# Reading a nanobody interface on a Helicobacter CinA domain

The target is a CinA C-terminal domain-containing protein from an unclassified Helicobacter, and the sequence used may be just one domain of it.

Target sequence: MREDLSKIVIEIFKKSNQTLSIAESCTGGLLSYQFTKISGASNVFVGSVVSYQNLAKMKILGVKKELLDLYSPYSNEVIEAMLQGIMNLTDSTFGLATSGLASGSNFRDIKVGDVFIGFKERNKDSIIIKKEFKGSREEVQLSASNVAIELLYNNIDKKY

The binder is a 117-residue nanobody that starts as: QVQLQESGGGLVQPGGSLRLSCAASGSISSRSVVGWYRQAPGKQREPVAISTPFRSPKYAEPVKGRFTISRDNAQNKVYLQMNSLKPEDTAVYYCWLFDYTNNPDSWGQGTQVTVSS

This is the structural model for those sequences.
Amino acid sequence: MREDLSKIVIEIFKKSNQTLSIAESCTGGLLSYQFTKISGASNVFVGSVVSYQNLAKMKILGVKKELLDLYSPYSNEVIEAMLQGIMNLTDSTFGLATSGLASGSNFRDIKVGDVFIGFKERNKDSIIIKKEFKGSREEVQLSASNVAIELLYNNIDKKY
Amino acid sequence: QVQLQESGGGLVQPGGSLRLSCAASGSISSRSVVGWYRQAPGKQREPVAISTPFRSPKYAEPVKGRFTISRDNAQNKVYLQMNSLKPEDTAVYYCWLFDYTNNPDSWGQGTQVTVSS
């Protein structure tokens, strides 16, 4: 089912000449893999950054330190900056971003299993959601990846 | 680079009101972080009011309850309603647009507000 959605998105974007880039954190590359495993993905998927630590968010994606300090990486503000960062780097017409806690200990008011997920179309307002997933580290990573793909699919023009 | 232009400053008596306006040359979206800073003579520029997309507006303590930030994203405008003005509110007021990434923030040229009897 989730493979079907990423394949459908690739087909739609090929026909509409659209491109996708992804800024990951807790999903560790798993979200990007859901696209790259599909034949023909290179026509659509520009690339991704796994900005796992705050340093990578700052150095690679250009996320300002004050956002990370004030709001933590688990916030709407950092997801917005990650989306803008990846789309600026790649000039893609669409972007996805993920940041959250797949396992370990709670952080301030953010609980293990909490993941922020962002979607952006160029020149339009982003859509950012927070989900509270249950299960193991891998289950959280997969669930967050699937929700990101669904968010993208539900918010694009499906004309072919 | 988005250009910002302030207006609505001037001379006003204590207890009076002013409404500052900021026009942006580019789009201000619902995701933009915008605000007002001020700089009094001999002092450093300080934040006054900040409008954020994900949280309630933030105000400096001396202006809470007296100043209100608002915006009209469709017209690319940001406003500061200043009520119950005091002499200590005298400053140059700057419109400000935060950049989420490595690019510099955008600043207006400033508008003078003078509160004097």
């Amino acid at each position: 089912m989730r493979e079907d959605l990423s394949k459908i998105v690739i087909e739609i974007f090929k026909k509409s000449n659209q491109t996708l880039s992804i800024a990951e954190s807790c999903t560790g590359g798993l979200l990007s893999y859901q696209f790259t495993k599909i034949s023909g993905a290179s026509n659509v998927f520009v690339g991704s950054v796994v900005s796992y630590q705050n340093l990578a968010k700052m150095k690679i994606l250009g996320v300002k330190k004050e956002l990370l300090d004030l709001y933590s990486p688990y916030s709407n503000e950092v997801i917005e900056a990650m989306l803008q960062g990846i789309m600026n780097l790649t000039d893609s017409t669409f972007g996805l971003a993920t940041s959250g806690l797949a396992s370990g200990s709670n952080f301030r008011d953010i609980k293990v299993g909490d993941v922020f997920i962002g979607f952006k179309e160029r020149n339009k307002d982003s859509i950012i959601i927070k989900k509270e997933f249950k299960g193991s580290r891998e289950e959280v990573q997969l669930s967050a990846s699937n929700v990101a793909i669904e968010l993208l699919y539900n918010n694009i023009d499906k004309k072919y | 680079q988005v250009q910002l232009q302030e207006s609505g400053g001037g001379l006003v008596q204590p207890g009076g009101s002013l409404r500052l306006s900021c026009a942006a040359s580019g789009s201000i979206s619902s995701r933009s972080v915008v605000g007002w800073y001020r700089q009094a003579p001999g002092k450093q520029r300080e934040p006054v009011a900040i409008s954020t997309p994900f949280r309630s507006p933030k105000y400096a303590e001396p202006v809470k309850g007296r100043f209100t930030i608002s915006r009209d994203n469709a017209q690319n405008k940001v406003y500061l309603q200043m009520n119950s003005l005091k002499p200590e509110d005298t400053a140059v007021y700057y419109c400000w647009l935060f950049d989420y990434t490595n690019n510099p923030d955008s600043w207006g040229q400033g508008t003078q507000v003078t509160v004097s009897s």

Numbering runs sequentially along each chain, without an antibody scheme. All structures and binding changes here are computational predictions, not experimental observations.

The target site is mostly helical, including Leu67, Tyr71, Glu77, Glu80 and Gln84, with Lys64, Asp125 and Ser126 in loops and Ile128 on a strand. The nanobody meets it with its binding loops, CDR1, CDR2 and CDR3. Every substitution is made in the best nanobody so far, called the parent sequence.

## 1. Arg31 to Val, Phe98 to Tyr

Arg31 in CDR1 rests against target Glu80 and Asp125 and hydrogen-bonds to target Ser126, while Phe98 in CDR3 lies against target Lys64 and Leu67. Together, the substitutions likely disfavor complex formation strongly.

Val31 keeps only target Glu80, whereas Tyr98 retains its packing and adds a hydrogen bond to the target's Lys64 backbone. Losing arginine's polar contacts may be the cost, but neither substitution is tested alone.

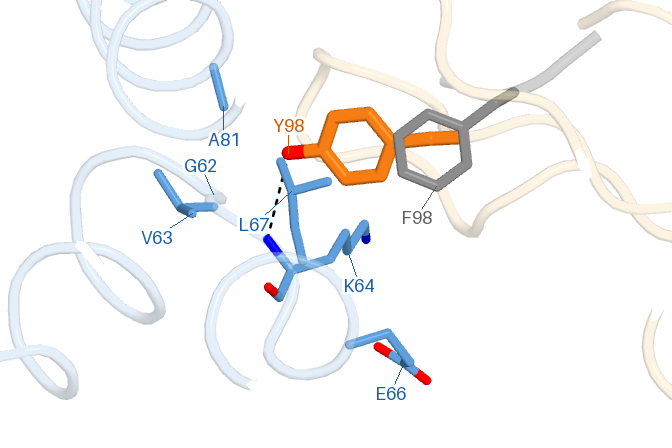
Phe98 to Tyr, with the old side chain gray, the new one orange and target residues, including Lys64 and Leu67, blue. The close-ups each come from a single predicted structure, whose polar contacts are dashed; the text goes by what most predictions agree on, which may be fewer bonds.

## 2. Arg55 to Tyr, Asn103 to Gln

Arg55 in CDR2 leans on target Tyr71 and forms a salt bridge with target Glu77. The backbone of Asn103 in CDR3 hydrogen-bonds to target Lys64. This pair makes predicted binding much weaker.

The variant cannot be placed reliably on the target, perhaps because tyrosine lacks the charge needed for the salt bridge.

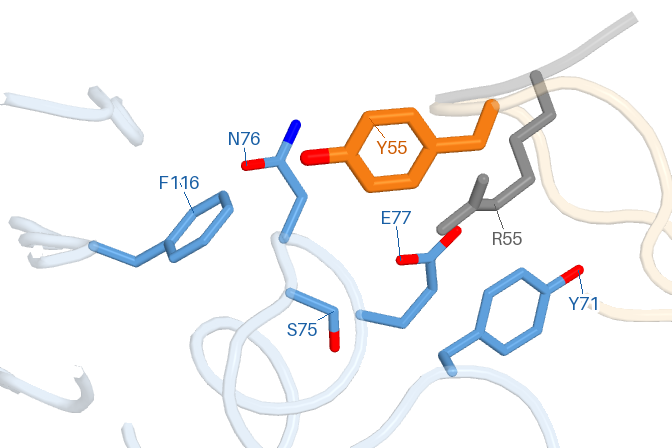
Arg55 to Tyr beside target Tyr71 and Glu77.

## 3. Lys58 to Leu, Asp99 to Gln

Lys58 in CDR2 only grazes target Leu70 and Tyr71, and the backbone of Asp99 in CDR3 hydrogen-bonds to target Lys64. Introducing both substitutions is expected to leave binding about the same, and the parent sequence stays.

Leu58 brushes target Tyr71. Gln99 keeps the hydrogen bond, plausibly because a backbone contact needs no particular side chain.

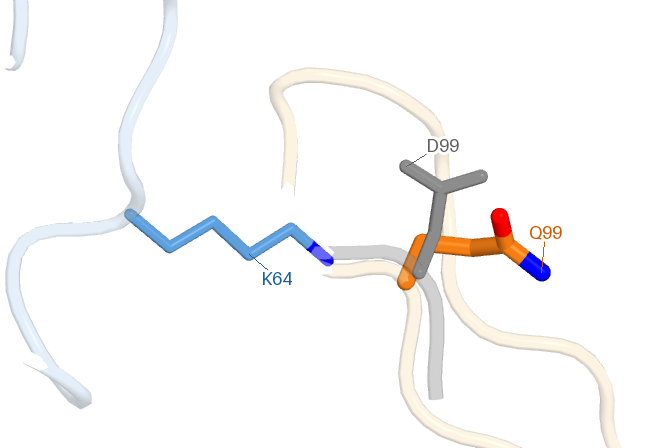
Asp99 to Gln beside target Lys64.

## 4. Arg55 to Tyr, Asp99 to Gln

Arg55 contacts target Tyr71 and Glu77, and Asp99 contacts target Lys64. When both substitutions are applied, modelled contact with the target should weaken sharply.

No dependable arrangement emerges. Since Gln99 is tolerated in design 3, Tyr55 is the likelier cause.

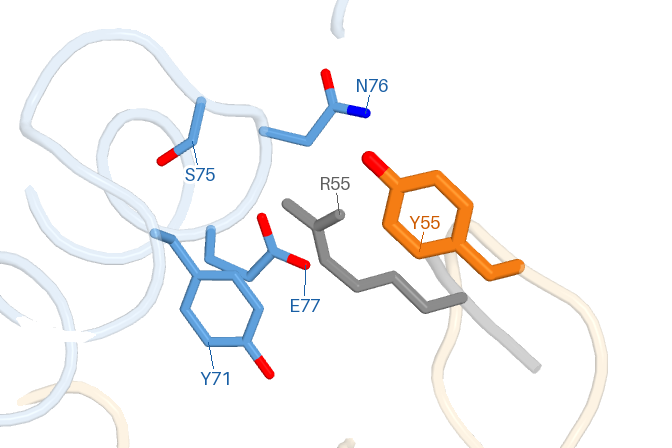
Arg55 to Tyr with target Tyr71, Ser75, Asn76 and Glu77.

## 5. Arg55 to Ser, Asp99 to Tyr

These residues again supply the salt bridge to target Glu77 and a backbone bond to target Lys64. Predicted engagement of the target by this variant wanes greatly.

Ser55 hydrogen-bonds to target Glu77, and Tyr99 just reaches target Gln84. The nanobody shifts, gaining contact with target Glu66 while its Arg31 leaves target Glu80. A neutral hydrogen bond may be a poor replacement for the charge pair, though Tyr99 could also contribute.

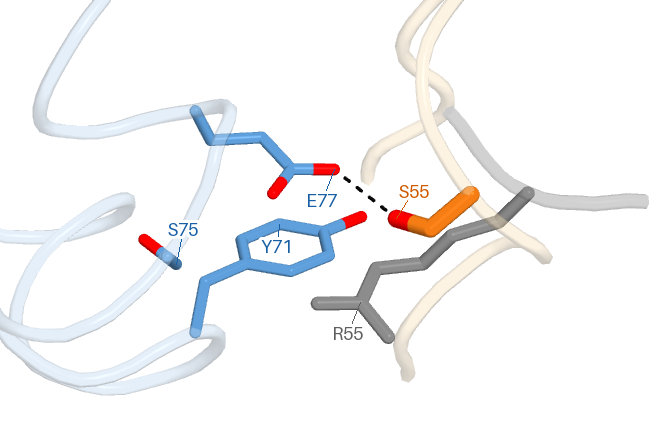
Arg55 to Ser near target Tyr71, Ser75 and Glu77.

## 6. Thr52 to Ser

Thr52 in CDR2 has no consistent target contact. Changing it to serine likely leaves complex formation essentially unaffected, and the change is not kept.

Ser52 touches and hydrogen-bonds to target Glu77, and binder Ile50 meets target Leu70. Meanwhile, binder Ser30 and Arg31 lose contacts with target Asp125 and Glu80, respectively, so gains and losses may cancel.

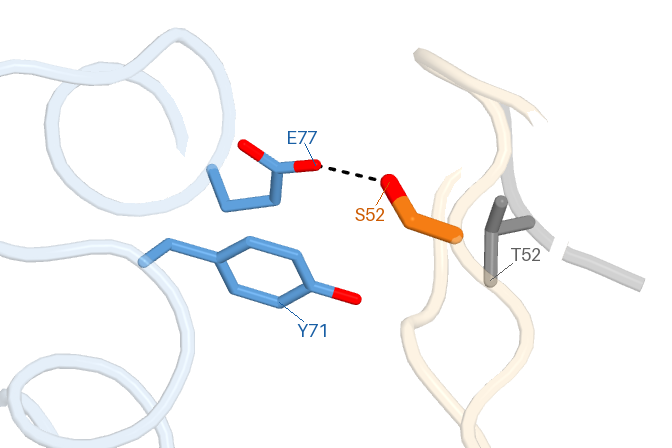
Thr52 to Ser beside target Tyr71 and Glu77.

## 7. Phe54 to Ile, Phe98 to Tyr, Asp99 to Pro

Phe54 in CDR2 sits against target Asn76, Glu77, Glu80 and Ile128, while Phe98 and Asp99 both contact target Lys64. The combination makes computed binding far weaker.

The variant's placement is uncertain. Isoleucine may not cover the surface that the ring does, and proline may distort CDR3, but the effects cannot be separated.

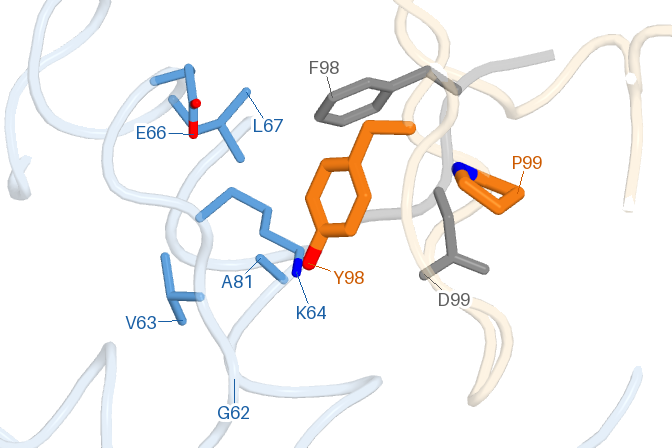
Phe98 to Tyr and Asp99 to Pro near target Lys64, Glu66 and Leu67.

## 8. Asp105 to Glu

Asp105 in CDR3 forms a salt bridge with target Lys64. Introducing glutamate is predicted to lower binding greatly.

No reliable complex is found, although the charge is unchanged. The extra methylene may misalign the salt bridge or bring the acid too near target Glu66. Even a conservative substitution can be costly.

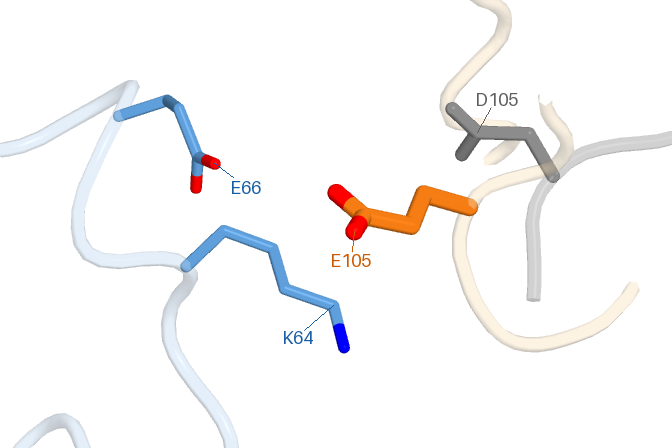
Asp105 to Glu beside target Lys64 and Glu66.

## 9. Lys58 to Leu, Phe98 to Leu

Lys58 skims target Leu70 and Tyr71, and Phe98 covers target Lys64 and Leu67. With both leucines in place, modelled contact with the target should strengthen. This design becomes the parent sequence.

Leu58 settles against target Leu70, Leu98 keeps the ring's partners, and binder Thr52 now engages target Tyr71 and Glu77. Leu58 brings no gain alongside Gln99 in design 3, so the smaller Leu98 may improve the fit, alone or in concert with Leu58.

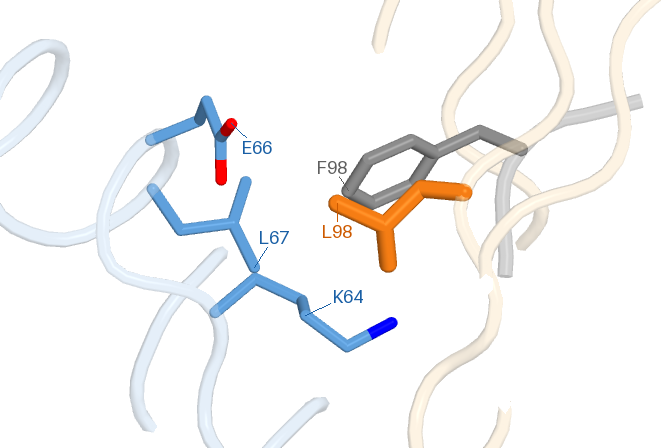
Phe98 to Leu with target Lys64, Glu66 and Leu67.

## 10. Arg31 to Lys, Phe54 to Gln

Arg31 reaches target Glu80, Asp125 and Ser126, next to the Phe54 ring on target Asn76, Glu77, Glu80 and Ile128. Predicted engagement by this variant falls steeply.

Its bound position is unresolved. Lysine keeps the charge but lacks arginine's broad hydrogen-bonding group, and glutamine gives up aromatic packing. Either loss could matter.

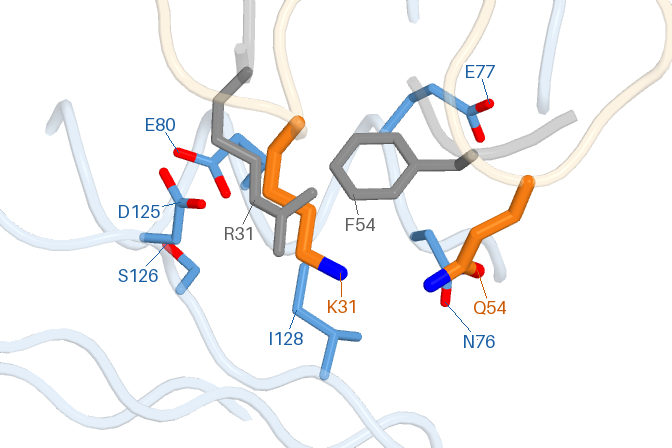
Phe54 to Gln and Arg31 to Lys near target Glu80, Asp125, Ser126 and Ile128.

## 11. Thr52 to Ser

In the current parent sequence, Thr52 touches target Tyr71 and Glu77 and hydrogen-bonds to the latter. Serine here likely favors complex formation, and it is carried forward.

Ser52 keeps only the target Glu77 contacts. Binder Arg31 trades packing for a salt bridge with target Glu80, and binder Pro47 and Trp96 meet target Leu70. Removing a methyl group may let the interface settle differently. The contrast with design 6 shows that a substitution's effect depends on its background.

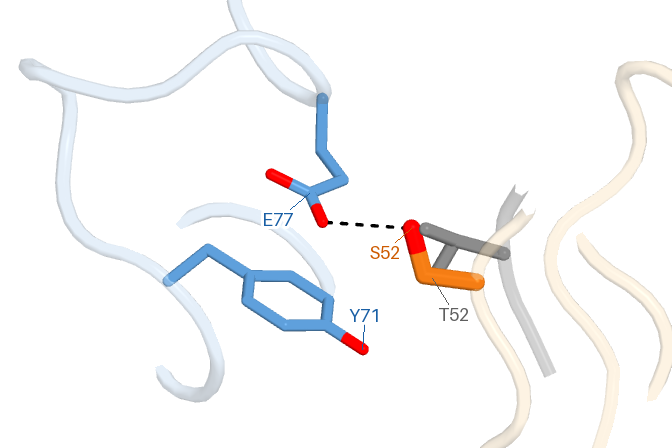
Thr52 to Ser with target Tyr71 and Glu77.

## 12. Phe54 to Glu, Arg55 to Thr, Tyr100 to His

Phe54 and Arg55 both contact target Glu77, while Tyr100 in CDR3 lies along target Glu80, Ala81 and Gln84. These substitutions make expected binding much weaker.

No trustworthy structure of the complex results. Adding an acid and removing a base beside the target's glutamates probably creates repulsion, and His100 may add to the loss.

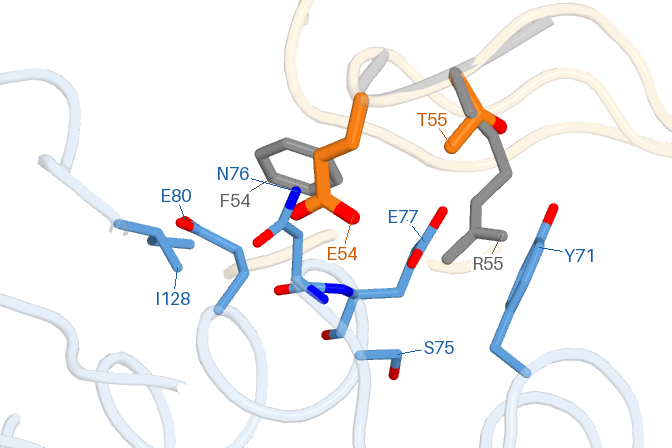
Phe54 to Glu and Arg55 to Thr, overlaid on the parent's pose, near target Tyr71, Glu77 and Glu80.

## 13. Tyr100 to Gln, Asn103 to Tyr

Tyr100 spans target Glu80, Ala81 and Gln84, and the Asn103 backbone bonds to target Lys64. Introducing this pair is predicted to lower binding sharply.

Tyr103 preserves its backbone bond, but Gln100 keeps only target Gln84, and binder Asp99 and Thr101 lose backbone bonds to target Lys64. Loss of the ring at 100 is a plausible cause, though it is not isolated.

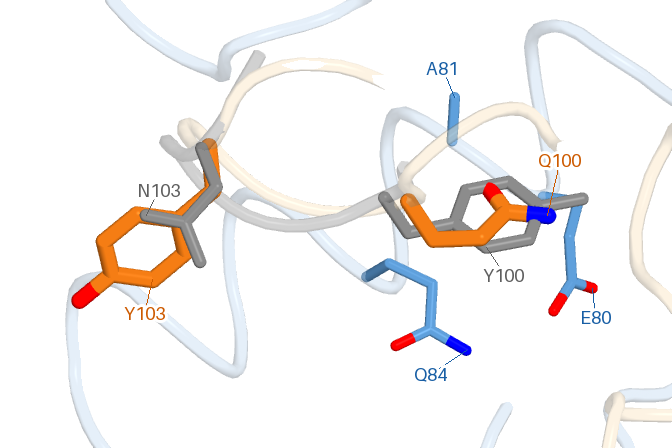
Tyr100 to Gln and Asn103 to Tyr with target Glu80, Ala81 and Gln84.

## 14. Ser52 to Thr, Asn102 to Tyr, Asn103 to Leu

Ser52 hydrogen-bonds to target Glu77, Asn102 in CDR3 hardly reaches target Gly62, and the Asn103 backbone bonds to target Lys64. When all three change, modelled contact should strengthen, giving a new parent sequence.

Thr52 keeps the hydrogen bond and regains target Tyr71, which binder Ile50 and Leu58 now also touch. Tyr102 has no lasting contact, and Leu103 only brushes target Asn88. The added packing may help, but design 11 favors serine at 52, so the contacts do not fully explain the gain.

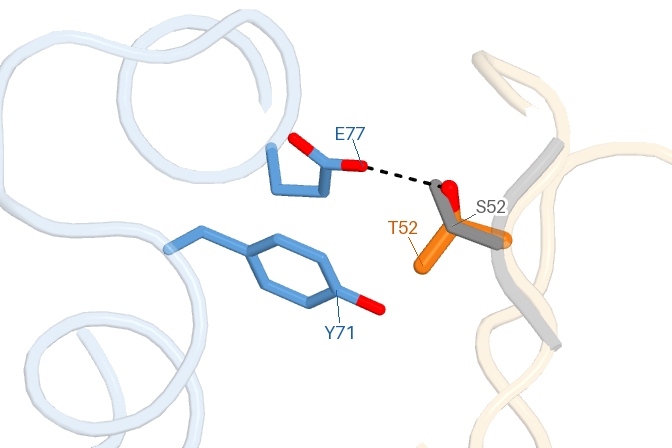
Ser52 to Thr beside target Tyr71 and Glu77.

## 15. Leu58 to Val, Leu98 to Phe, Asp105 to Gly

Leu58 rests on target Leu70 and Tyr71, and Leu98 on target Lys64 and Leu67. Asp105 pairs with target Lys64, close to the like-charged target Glu66. Predicted engagement by this variant wanes greatly.

The nanobody shifts, and neither Val58 nor Gly105 holds a stable contact, although Phe98 adds target Glu66. The shorter reach at 58, extra bulk at 98 and missing salt bridge could all contribute.

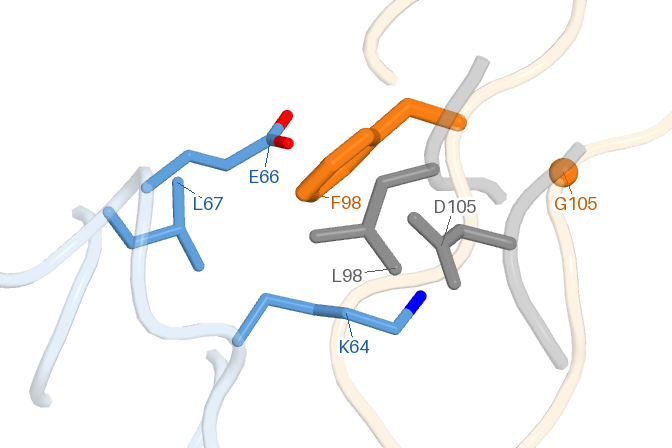
Leu98 to Phe and Asp105 to Gly near target Lys64, Glu66 and Leu67.

## 16. Arg31 to Gln, Arg55 to Thr, Asp105 to Glu

These residues form salt bridges with target Glu80, Glu77 and Lys64, respectively. Replacing them likely disfavors complex formation strongly.

The variant has no well-defined placement. Glu105 alone is damaging in design 8, and removing both arginines probably compounds the problem.

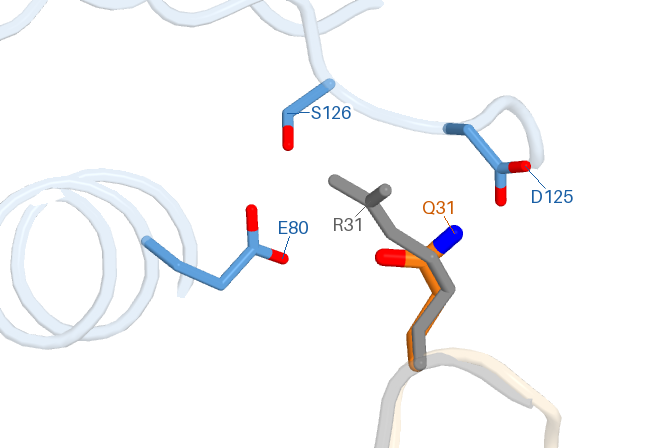
Arg31 to Gln, overlaid on the parent's pose, near target Glu80, Asp125 and Ser126.

## What this target wants from a binder

The best overall is design 14: QVQLQESGGGLVQPGGSLRLSCAASGSISSRSVVGWYRQAPGKQREPVAISTPFRSPLYAEPVKGRFTISRDNAQNKVYLQMNSLKPEDTAVYYCWLLDYTYLPDSWGQGTQVTVSS

It carries Lys58 to Leu, Phe98 to Leu, Asn102 to Tyr and Asn103 to Leu. It is predicted to bind far better than the starting nanobody, and its interface is modelled with confidence.

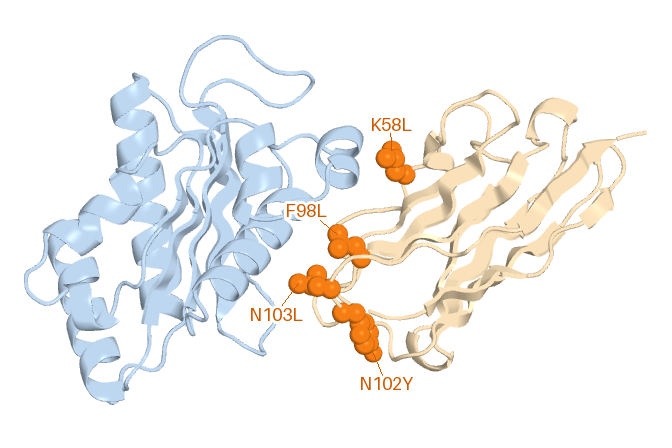
The whole final complex, with the target pale blue, the binder pale orange and side chains that differ from the start as orange spheres.

The predictions favor a binder with well-placed charges: Arg31 for target Glu80 and the nearby loop, Arg55 for target Glu77, and the short Asp105 for target Lys64. They also favor aromatic rings, with Phe54 between the target's acidic helix and Ile128, and Tyr100 over target Ala81 and Gln84.

Aliphatic packing completes the preferred interface. Binder Leu98 meets target Lys64 and Leu67, while binder Ile50 and Leu58 cover target Leu70 and Tyr71. Binder position 52 suits a small hydroxyl side chain facing target Glu77, either serine or threonine depending on context. Binder Tyr102 and Leu103 have no clear contact role.

The predictions argue against lengthening binder Asp105, replacing its Arg31 or Arg55, removing its rings at 54 and 100, or adding negative charge beside the target's glutamates. Only the first warning rests on a lone substitution, and the rest are inferred from combinations.